# An antibody Fv against a bacterial VRR-NUC domain-containing protein

The starting design is an antibody Fv that meets its target, a bacterial VRR-NUC domain-containing protein, mainly through its heavy-chain loops. All structures and outcomes here are computed, and none has been confirmed by experiment.

Target: MDKVQNIVRHADVSEKAIERYLCKVVKQLGGVCLKYSNPGATGYPDRVALMPAGVCLWFELKSKGRKVSKVQAIRIKELESIGHAVYVCDSKESINTVFSELRYDI

Starting design: VH: QVQLVQSGAEVKKPGSSVKVSCKASGGDFSNAGFHWVRQAPGQGLEWIGRIIAWYGSINYNQKFKGRATITADKSTSTAYMELSSLRSEDTAVYYCARSLGGPRMGFDYWGQGTLVTVSS VL: QIQLTQSPSSLSASVGDRVTITCSASSSILNLYWYQQKPGKAPKAWIYYTNKLESGVPSRFSGSGSGTDYTLTISSLQPEDFATYYCQQAYGNLWTFGGGTKVEIK

Structure prediction before any mutation:
Amino acid sequence: MDKVQNIVRHADVSEKAIERYLCKVVKQLGGVCLKYSNPGATGYPDRVALMPAGVCLWFELKSKGRKVSKVQAIRIKELESIGHAVYVCDSKESINTVFSELRYDI
Amino acid sequence: QVQLVQSGAEVKKPGSSVKVSCKASGGDFSNAGFHWVRQAPGQGLEWIGRIIAWYGSINYNQKFKGRATITADKSTSTAYMELSSLRSEDTAVYYCARSLGGPRMGFDYWGQGTLVTVSS
Amino acid sequence: QIQLTQSPSSLSASVGDRVTITCSASSSILNLYWYQQKPGKAPKAWIYYTNKLESGVPSRFSGSGSGTDYTLTISSLQPEDFATYYCQQAYGNLWTFGGGTKVEIK
Repeated sequence: MDKVQNIVRHADVSEKAIERYLCKVVKQLGGVCLKYSNPGATGYPDRVALMPAGVCLWFELKSKGRKVSKVQAIRIKELESIGHAVYVCDSKESINTVFSELRYDI
Repeated sequence: QVQLVQSGAEVKKPGSSVKVSCKASGGDFSNAGFHWVRQAPGQGLEWIGRIIAWYGSINYNQKFKGRATITADKSTSTAYMELSSLRSEDTAVYYCARSLGGPRMGFDYWGQGTLVTVSS
Repeated sequence: QIQLTQSPSSLSASVGDRVTITCSASSSILNLYWYQQKPGKAPKAWIYYTNKLESGVPSRFSGSGSGTDYTLTISSLQPEDFATYYCQQAYGNLWTFGGGTKVEIK
């Protein structure tokens, strides 16, 4: 990979690059990483990680330093109120931390 | 390594309030749930409530709703529990504890405990 | 709200004994958590997700169960195992504890 391709991939260390990394980790752990989109209701998390043993984890992916919007916070609270885990991650390191603390081998 | 360090012991009069702090270091403070659990002398564990720090989502044990107020300050990585209208039966060690949700709905780390004594 | 009943409330046993502690839920739950507490100290996470040992927990400990009936077993009791053990569940984002089982030296 040359430096120009590395610069493009570093620019992708925005939400898209973080999203690709999440899906790679989820697949390596035996799960399915689905993109969630709801044209009729905005603000839901970007990804649903369906892990082995019926575990469902939601991920809101942000560019580094970005905060969730007010609408996103409302949706996250809705999901949490019915027992769903939602994690906000802005880097490969934050993704690694979440899975490591959940006791997955990554 | 996650550590939870709580504020020191307190002696309070009936009818007053107490606010206990729990400073977290290590781990992911924002995504974690911070719980308060108390243990009266010689008794078992009783869950008070939980906050998820970054969006302020709070659940209370119904027994404490209206008396307990749980908050978190992300800038200092500190969770708080305030209990009002104190009675002698509120004398207990108050613990903070952390959960991460999903397969980690249990409490993986606990603070050292804060003795609150309510005496007339 | 789901109630957890631990049995026995206390037991006396000798070093080397096999010890079994039960935790029964008032309605079906998905997973159970166990804590060890020694006098004057905070509880420690011991078993999570029904049967997974926390880091540093000796292999003589095991957890099992499903539905409403769960157990913690110590295959060969050691002097450091004399403590009180609590079960806990979190179904529906409501955390409840069992009443505890005190394991004492005979």

Numbering is sequential along each chain. Heavy-chain Asn31 and Leu100 contact the target strand around Tyr87, while heavy-chain Trp54 and Tyr55 cover a nonpolar patch of target Val68, Ile76 and Val88. Salt bridges join heavy-chain Arg50 to target Glu80, heavy-chain Arg98 to target Glu101, and light-chain Glu54 to target Arg103.

Each mutant is built on and compared with the reference, meaning the best design so far.

## The central strand and its flanks

Would you expect heavy-chain N31K/light-chain Y49L to destabilise the complex?

Prediction: Yes, it is likely destabilised. Heavy-chain Asn31 rests on target Tyr87 and hydrogen-bonds to the backbone of target Val88, whereas light-chain Tyr49 only grazes target Val55. The mutant cannot be placed reliably, but lysine may be too long to keep that backbone bond.

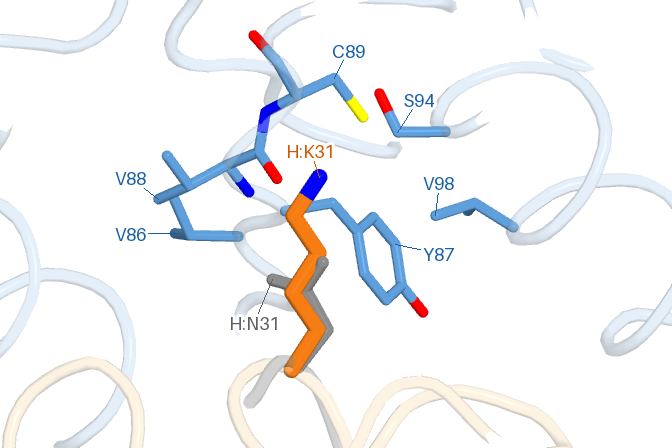
Heavy-chain N31K is overlaid on the reference pose, with the old side chain gray, the new one orange, and target residues including Tyr87 and Val88 blue. Only one of the repeated predictions is pictured each time, with dashes for its possible hydrogen bonds; some don't hold up in repeat predictions, and the text doesn't count them.

After heavy-chain S57K/P103Y, does predicted binding go down?

Prediction: Yes, it goes down. Heavy-chain Ser57 skims target Glu80, and heavy-chain Pro103 lies against target Val55. No dependable pose emerges, though replacing a compact, rigid proline with tyrosine could disturb the loop.

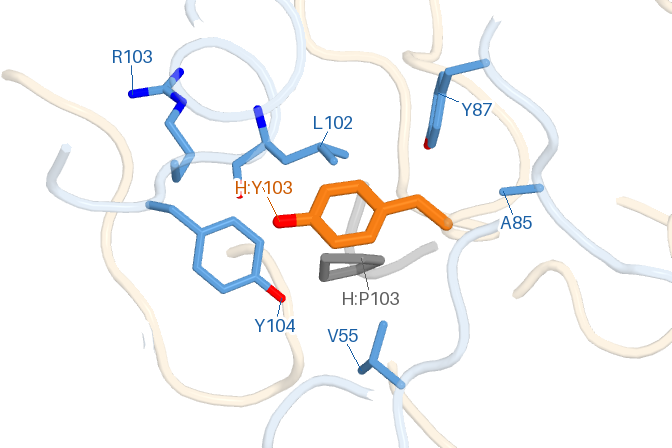
Heavy-chain P103Y is overlaid on the reference pose near target Val55, Tyr87 and Leu102.

Is heavy-chain W54L/light-chain S55Y a stronger predicted binder than the reference?

Prediction: No, it is about equivalent and is not kept. Heavy-chain Leu54 retains tryptophan's contact with target Val88 but not Val68, and light-chain position 55 still just brushes target Arg103. The salt bridge from heavy-chain Arg50 to target Glu80 disappears, suggesting that it is dispensable.

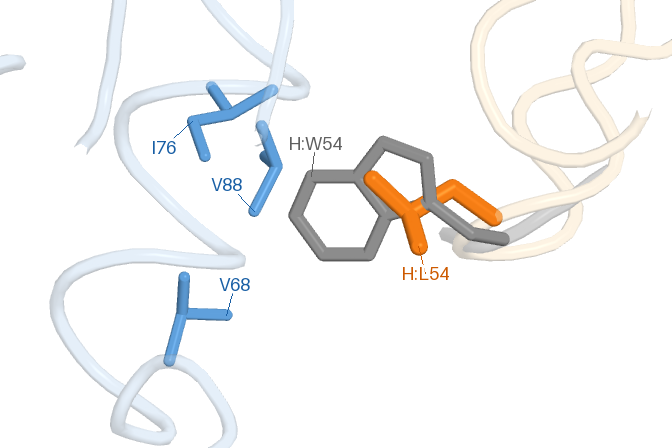
Heavy-chain W54L is shown with target Val68, Ile76 and Val88.

Would you expect heavy-chain N31H/S57T to destabilise the complex?

Prediction: Yes, stability likely falls. The mutant's position is uncertain, so its contacts are unknown. Histidine, like lysine, may fit poorly where heavy-chain Asn31 bonds to the backbone of target Val88, although the threonine could also contribute.

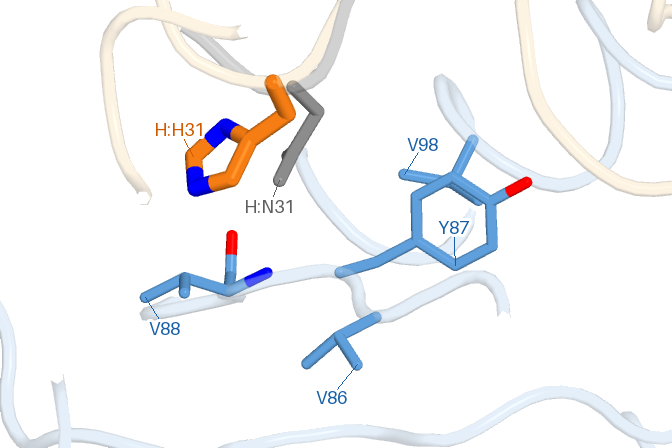
Heavy-chain N31H is overlaid on the reference pose beside target Tyr87 and Val88.

## CDR-H3 and the surface around target Arg103

After heavy-chain D108K/light-chain W95F, does predicted binding go down?

Prediction: No, it goes up, and this mutant becomes the reference. Neither original residue contacts the target steadily, and heavy-chain Lys108 now sits near the like charge of target Arg103, so direct contacts do not explain the gain. Elsewhere, heavy-chain Arg104 no longer crowds that charge, light-chain Tyr49 bonds to the backbone of target Leu102, and heavy-chain Leu100 trades its bond to target Tyr87 for packing against Val98. The benefit may be indirect.

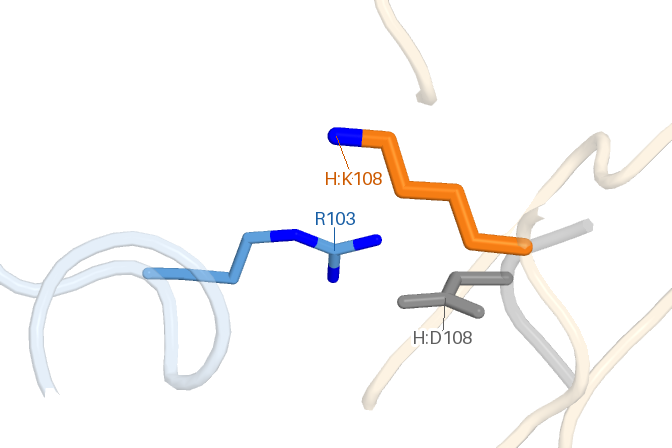
Heavy-chain D108K is shown with target Arg103.

Is heavy-chain S99A/P103Y a stronger predicted binder than the reference?

Prediction: No, it is weaker. Heavy-chain Ser99 hardly reaches target Glu101, while heavy-chain Pro103 rests on target Gly83 and His84 in this reference. Again a mutant with tyrosine here has no reliable pose, hinting that the ring is hard to accommodate.

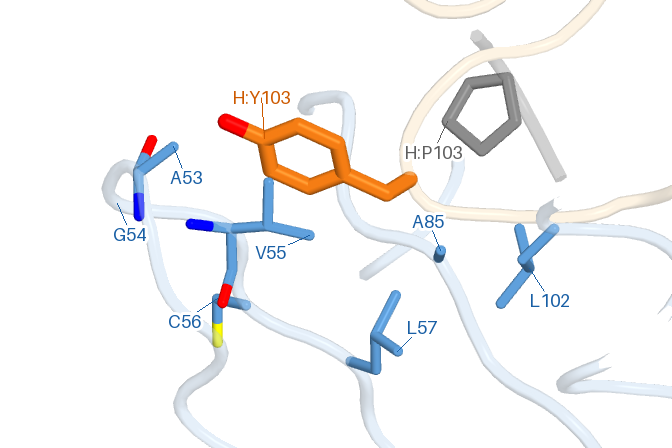
Heavy-chain P103Y is overlaid on the reference pose near target Val55, Ala85 and Leu102.

Would you expect heavy-chain L100Y/Y109K to destabilise the complex?

Prediction: Yes, it is likely destabilised severely. Heavy-chain Leu100 nestles among target Tyr87, Val98, Glu101 and Leu102, whereas heavy-chain Tyr109 only skims target Glu101. Tyrosine may overfill the leucine's site, but there is no trustworthy mutant pose to confirm this.

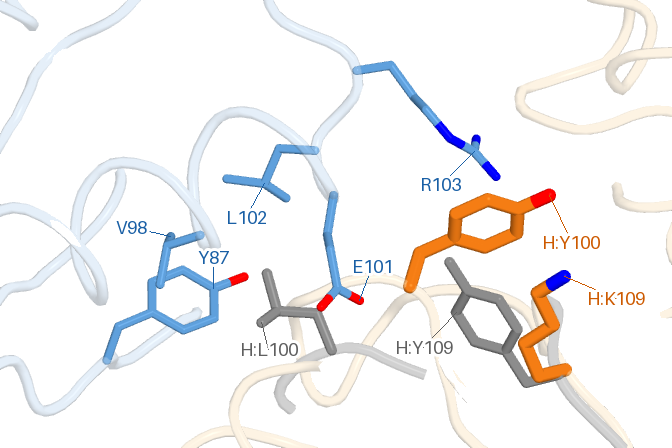
Heavy-chain L100Y/Y109K is overlaid on the reference pose near target Tyr87, Val98, Glu101 and Leu102.

After heavy-chain G56E/light-chain E54V, does predicted binding go down?

Prediction: Yes, it drops. Heavy-chain Gly56 scarcely meets target Lys77, but light-chain Glu54 forms a salt bridge with target Arg103 that valine cannot make. That loss is a plausible cause, though the mutant's placement is unresolved.

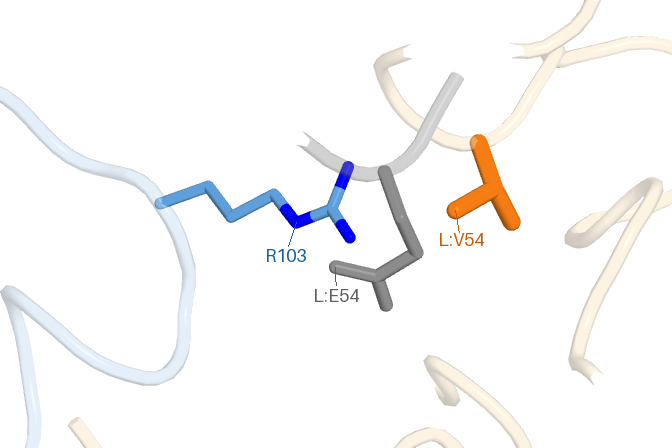
Light-chain E54V is shown with target Arg103.

Is heavy-chain S30G/G101P/F107I a stronger predicted binder than the reference?

Prediction: Yes, it is far stronger and becomes the reference. Heavy-chain Pro101 keeps glycine's backbone hydrogen bond to target Tyr87, and the other substituted positions still lack steady contact. Heavy-chain Asp28 gains a backbone bond to target Glu101 and heavy-chain Pro103 meets target Val55, while light-chain Tyr49 loses its bond to target Leu102. Proline may stiffen the loop in a useful shape, but its effect is not isolated.

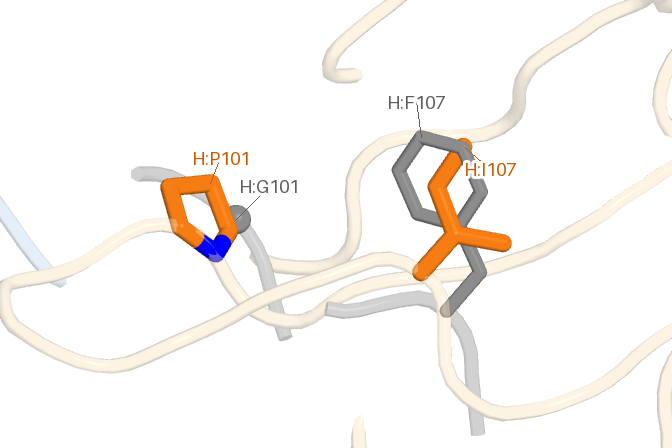
Heavy-chain G101P/F107I is shown, with no target residue close enough to draw.

## CDR-H2 and the helix bearing target Lys77 and Glu80

Would you expect heavy-chain R50V/W54S to destabilise the complex?

Prediction: Yes, it is likely much less stable. Heavy-chain Val50 gives up the salt bridge to target Glu80, and heavy-chain Ser54 loses the packing against target Val68 and Val88. Since the earlier leucine mutant tolerates losing that bridge, uncovering the nonpolar patch seems the likelier cause.

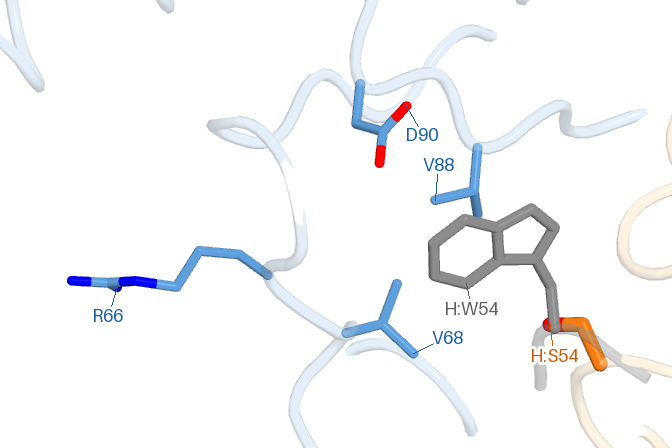
Heavy-chain W54S is shown with target Arg66, Val68, Val88 and Asp90.

After heavy-chain R50Y/Y55M/R104I, does predicted binding go down?

Prediction: Yes, it falls sharply. Heavy-chain Met55 keeps tyrosine's contacts with target Ala73 and Ile76 and adds Lys77, while heavy-chain Ile104 reaches target Val55. However, the salt bridge to target Glu80 goes, as does the bond from heavy-chain Asp28 to target Glu101. The added packing apparently cannot offset the losses.

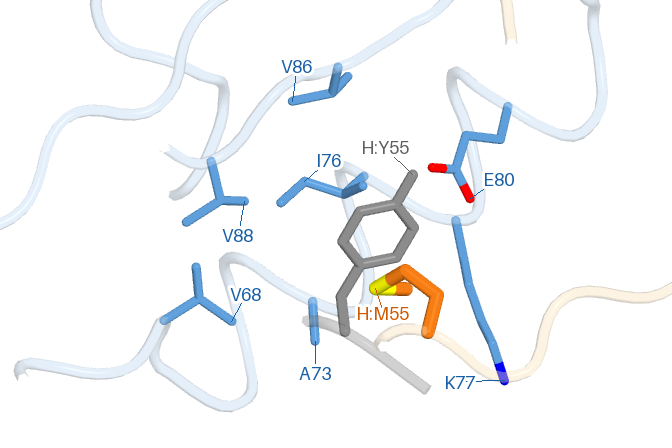
Heavy-chain Y55M is shown with target Ala73, Ile76, Lys77 and Glu80.

Is heavy-chain G56D/light-chain Y48I a stronger predicted binder than the reference?

Prediction: Yes, it is stronger and becomes the reference. Where glycine only grazes target Lys77, heavy-chain Asp56 bonds to it through its own backbone, and the negative charge may suit that lysine. Heavy-chain Tyr55 gains a hydrogen bond to target Glu80, and heavy-chain Ser57 settles against target Lys77. These gains seem to outweigh losing light-chain Tyr48's bond to target Arg103 and much of heavy-chain Leu100's packing.

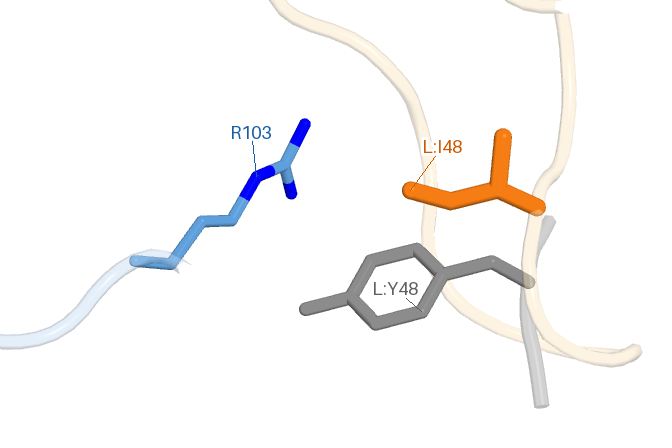
Light-chain Y48I is shown with target Arg103.

Would you expect heavy-chain Y55W/P103Y/R104H to destabilise the complex?

Prediction: Yes, a large loss of stability is likely. Heavy-chain Trp55 still bonds to target Glu80 but lets go of Lys77. Heavy-chain Tyr103 loses proline's close fit against target Glu80 and Ala85, and heavy-chain His104 leaves target Gly83. Either loop could be responsible.

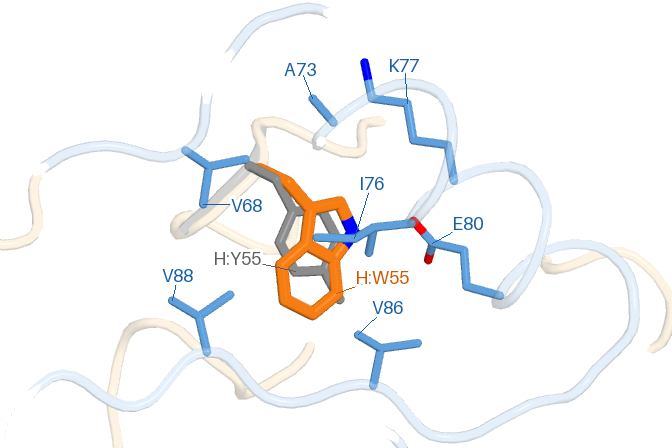
Heavy-chain Y55W is shown with target Ile76, Lys77, Glu80 and Val86.

After heavy-chain Y55N/L100S/K108Y, does predicted binding go down?

Prediction: Yes, it drops steeply. Heavy-chain Tyr55 spans target Ala73, Ile76, Lys77, Glu80 and Val88, while the other replaced residues make little contact. Asparagine is probably too small to cover that surface, though the mutant yields no reliable pose.

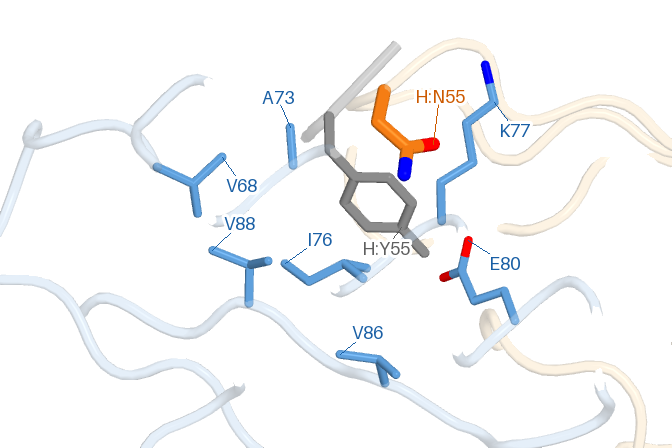
Heavy-chain Y55N is shown with target Ala73, Ile76, Lys77, Glu80 and Val88.

Is heavy-chain S57G with light-chain K52N/Y91E a stronger predicted binder than the reference?

Prediction: No, it is roughly equivalent, and the reference stays. Heavy-chain Gly57 loses serine's bond to target Glu80 and only brushes Lys77. Neither light-chain position contacts the target steadily, before or after. Heavy-chain Pro101 and Pro103 lose some packing, but heavy-chain Leu100 returns to target Tyr87, Val98 and Glu101, perhaps compensating.

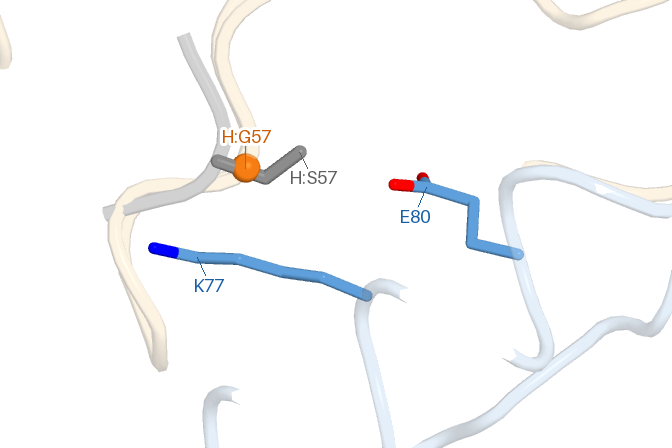
Heavy-chain S57G is shown with target Lys77 and Glu80.

Would you expect heavy-chain S57D/K108Q to destabilise the complex?

Prediction: Yes, it is likely destabilised greatly. Heavy-chain Asp57 puts a negative charge beside target Glu80, where serine offers a hydrogen bond, and heavy-chain Trp54 and Asp56 lose their bonds to target Val88 and Lys77. Heavy-chain Gln108 gains a bond to the backbone of target Glu101. Since the glycine mutant is tolerated, repulsion seems a better explanation than the missing serine.

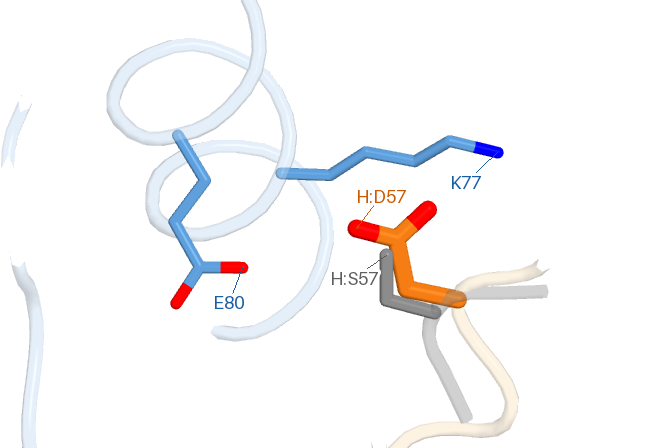
Heavy-chain S57D is shown with target Lys77 and Glu80.

After heavy-chain Y55F/R104Y, does predicted binding go down?

Prediction: Yes, by a large margin. Heavy-chain Phe55 still lies against target Ile76, Glu80 and Val88, but lacks tyrosine's hydrogen bonds to target Glu80 and Lys77. The missing hydroxyl may matter, although heavy-chain Tyr104 also loses arginine's contact with target Gly83.

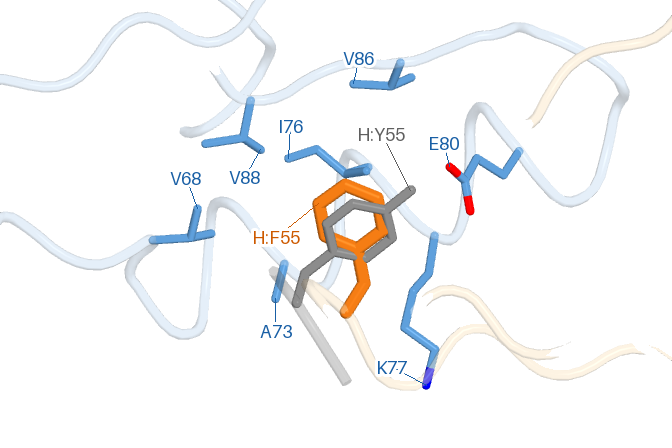
Heavy-chain Y55F is shown with target Ile76, Lys77, Glu80 and Val88.

## The whole interface

The best design carries heavy-chain S30G/G56D/G101P/F107I/D108K and light-chain Y48I/W95F. It is predicted to bind far better than the starting design, with a confidently modelled interface.

Final design: VH: QVQLVQSGAEVKKPGSSVKVSCKASGGDFGNAGFHWVRQAPGQGLEWIGRIIAWYDSINYNQKFKGRATITADKSTSTAYMELSSLRSEDTAVYYCARSLPGPRMGIKYWGQGTLVTVSS VL: QIQLTQSPSSLSASVGDRVTITCSASSSILNLYWYQQKPGKAPKAWIIYTNKLESGVPSRFSGSGSGTDYTLTISSLQPEDFATYYCQQAYGNLFTFGGGTKVEIK

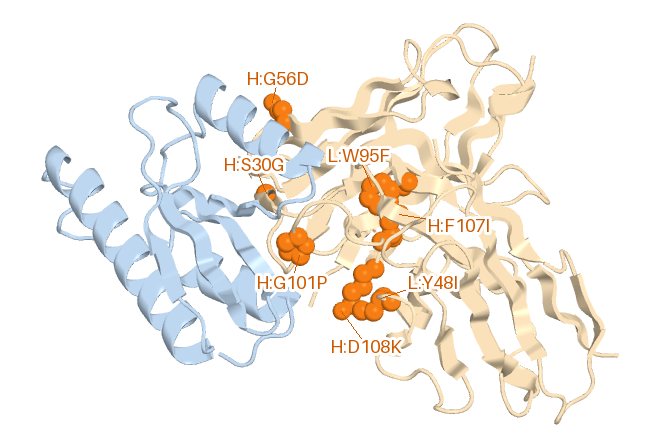
The final complex is shown with the target pale blue, the binder pale orange, and side chains that differ from the start as orange spheres.

The predictions favor a binder that holds both the target's Tyr87–Val88 strand and its neighbouring helix. Along the strand, they favor a short amide at heavy-chain Asn31 and a sizeable nonpolar side chain at heavy-chain position 54, either tryptophan or leucine. Against the helix, they favor the ring and hydroxyl of heavy-chain Tyr55, followed by Asp56 and a small, neutral residue at 57.

In CDR-H3, the favored designs have heavy-chain Leu100, Pro101, Pro103 and Arg104. They also keep opposite charges paired, with heavy-chain Arg98 facing target Glu101 and light-chain Glu54 facing target Arg103.

The predictions argue against tyrosine at heavy-chain 100 or 103, serine at heavy-chain 54, an acid at heavy-chain 57, and replacing heavy-chain Asn31 or Tyr55. Because every mutant combines substitutions, each of these single-position preferences remains an inference.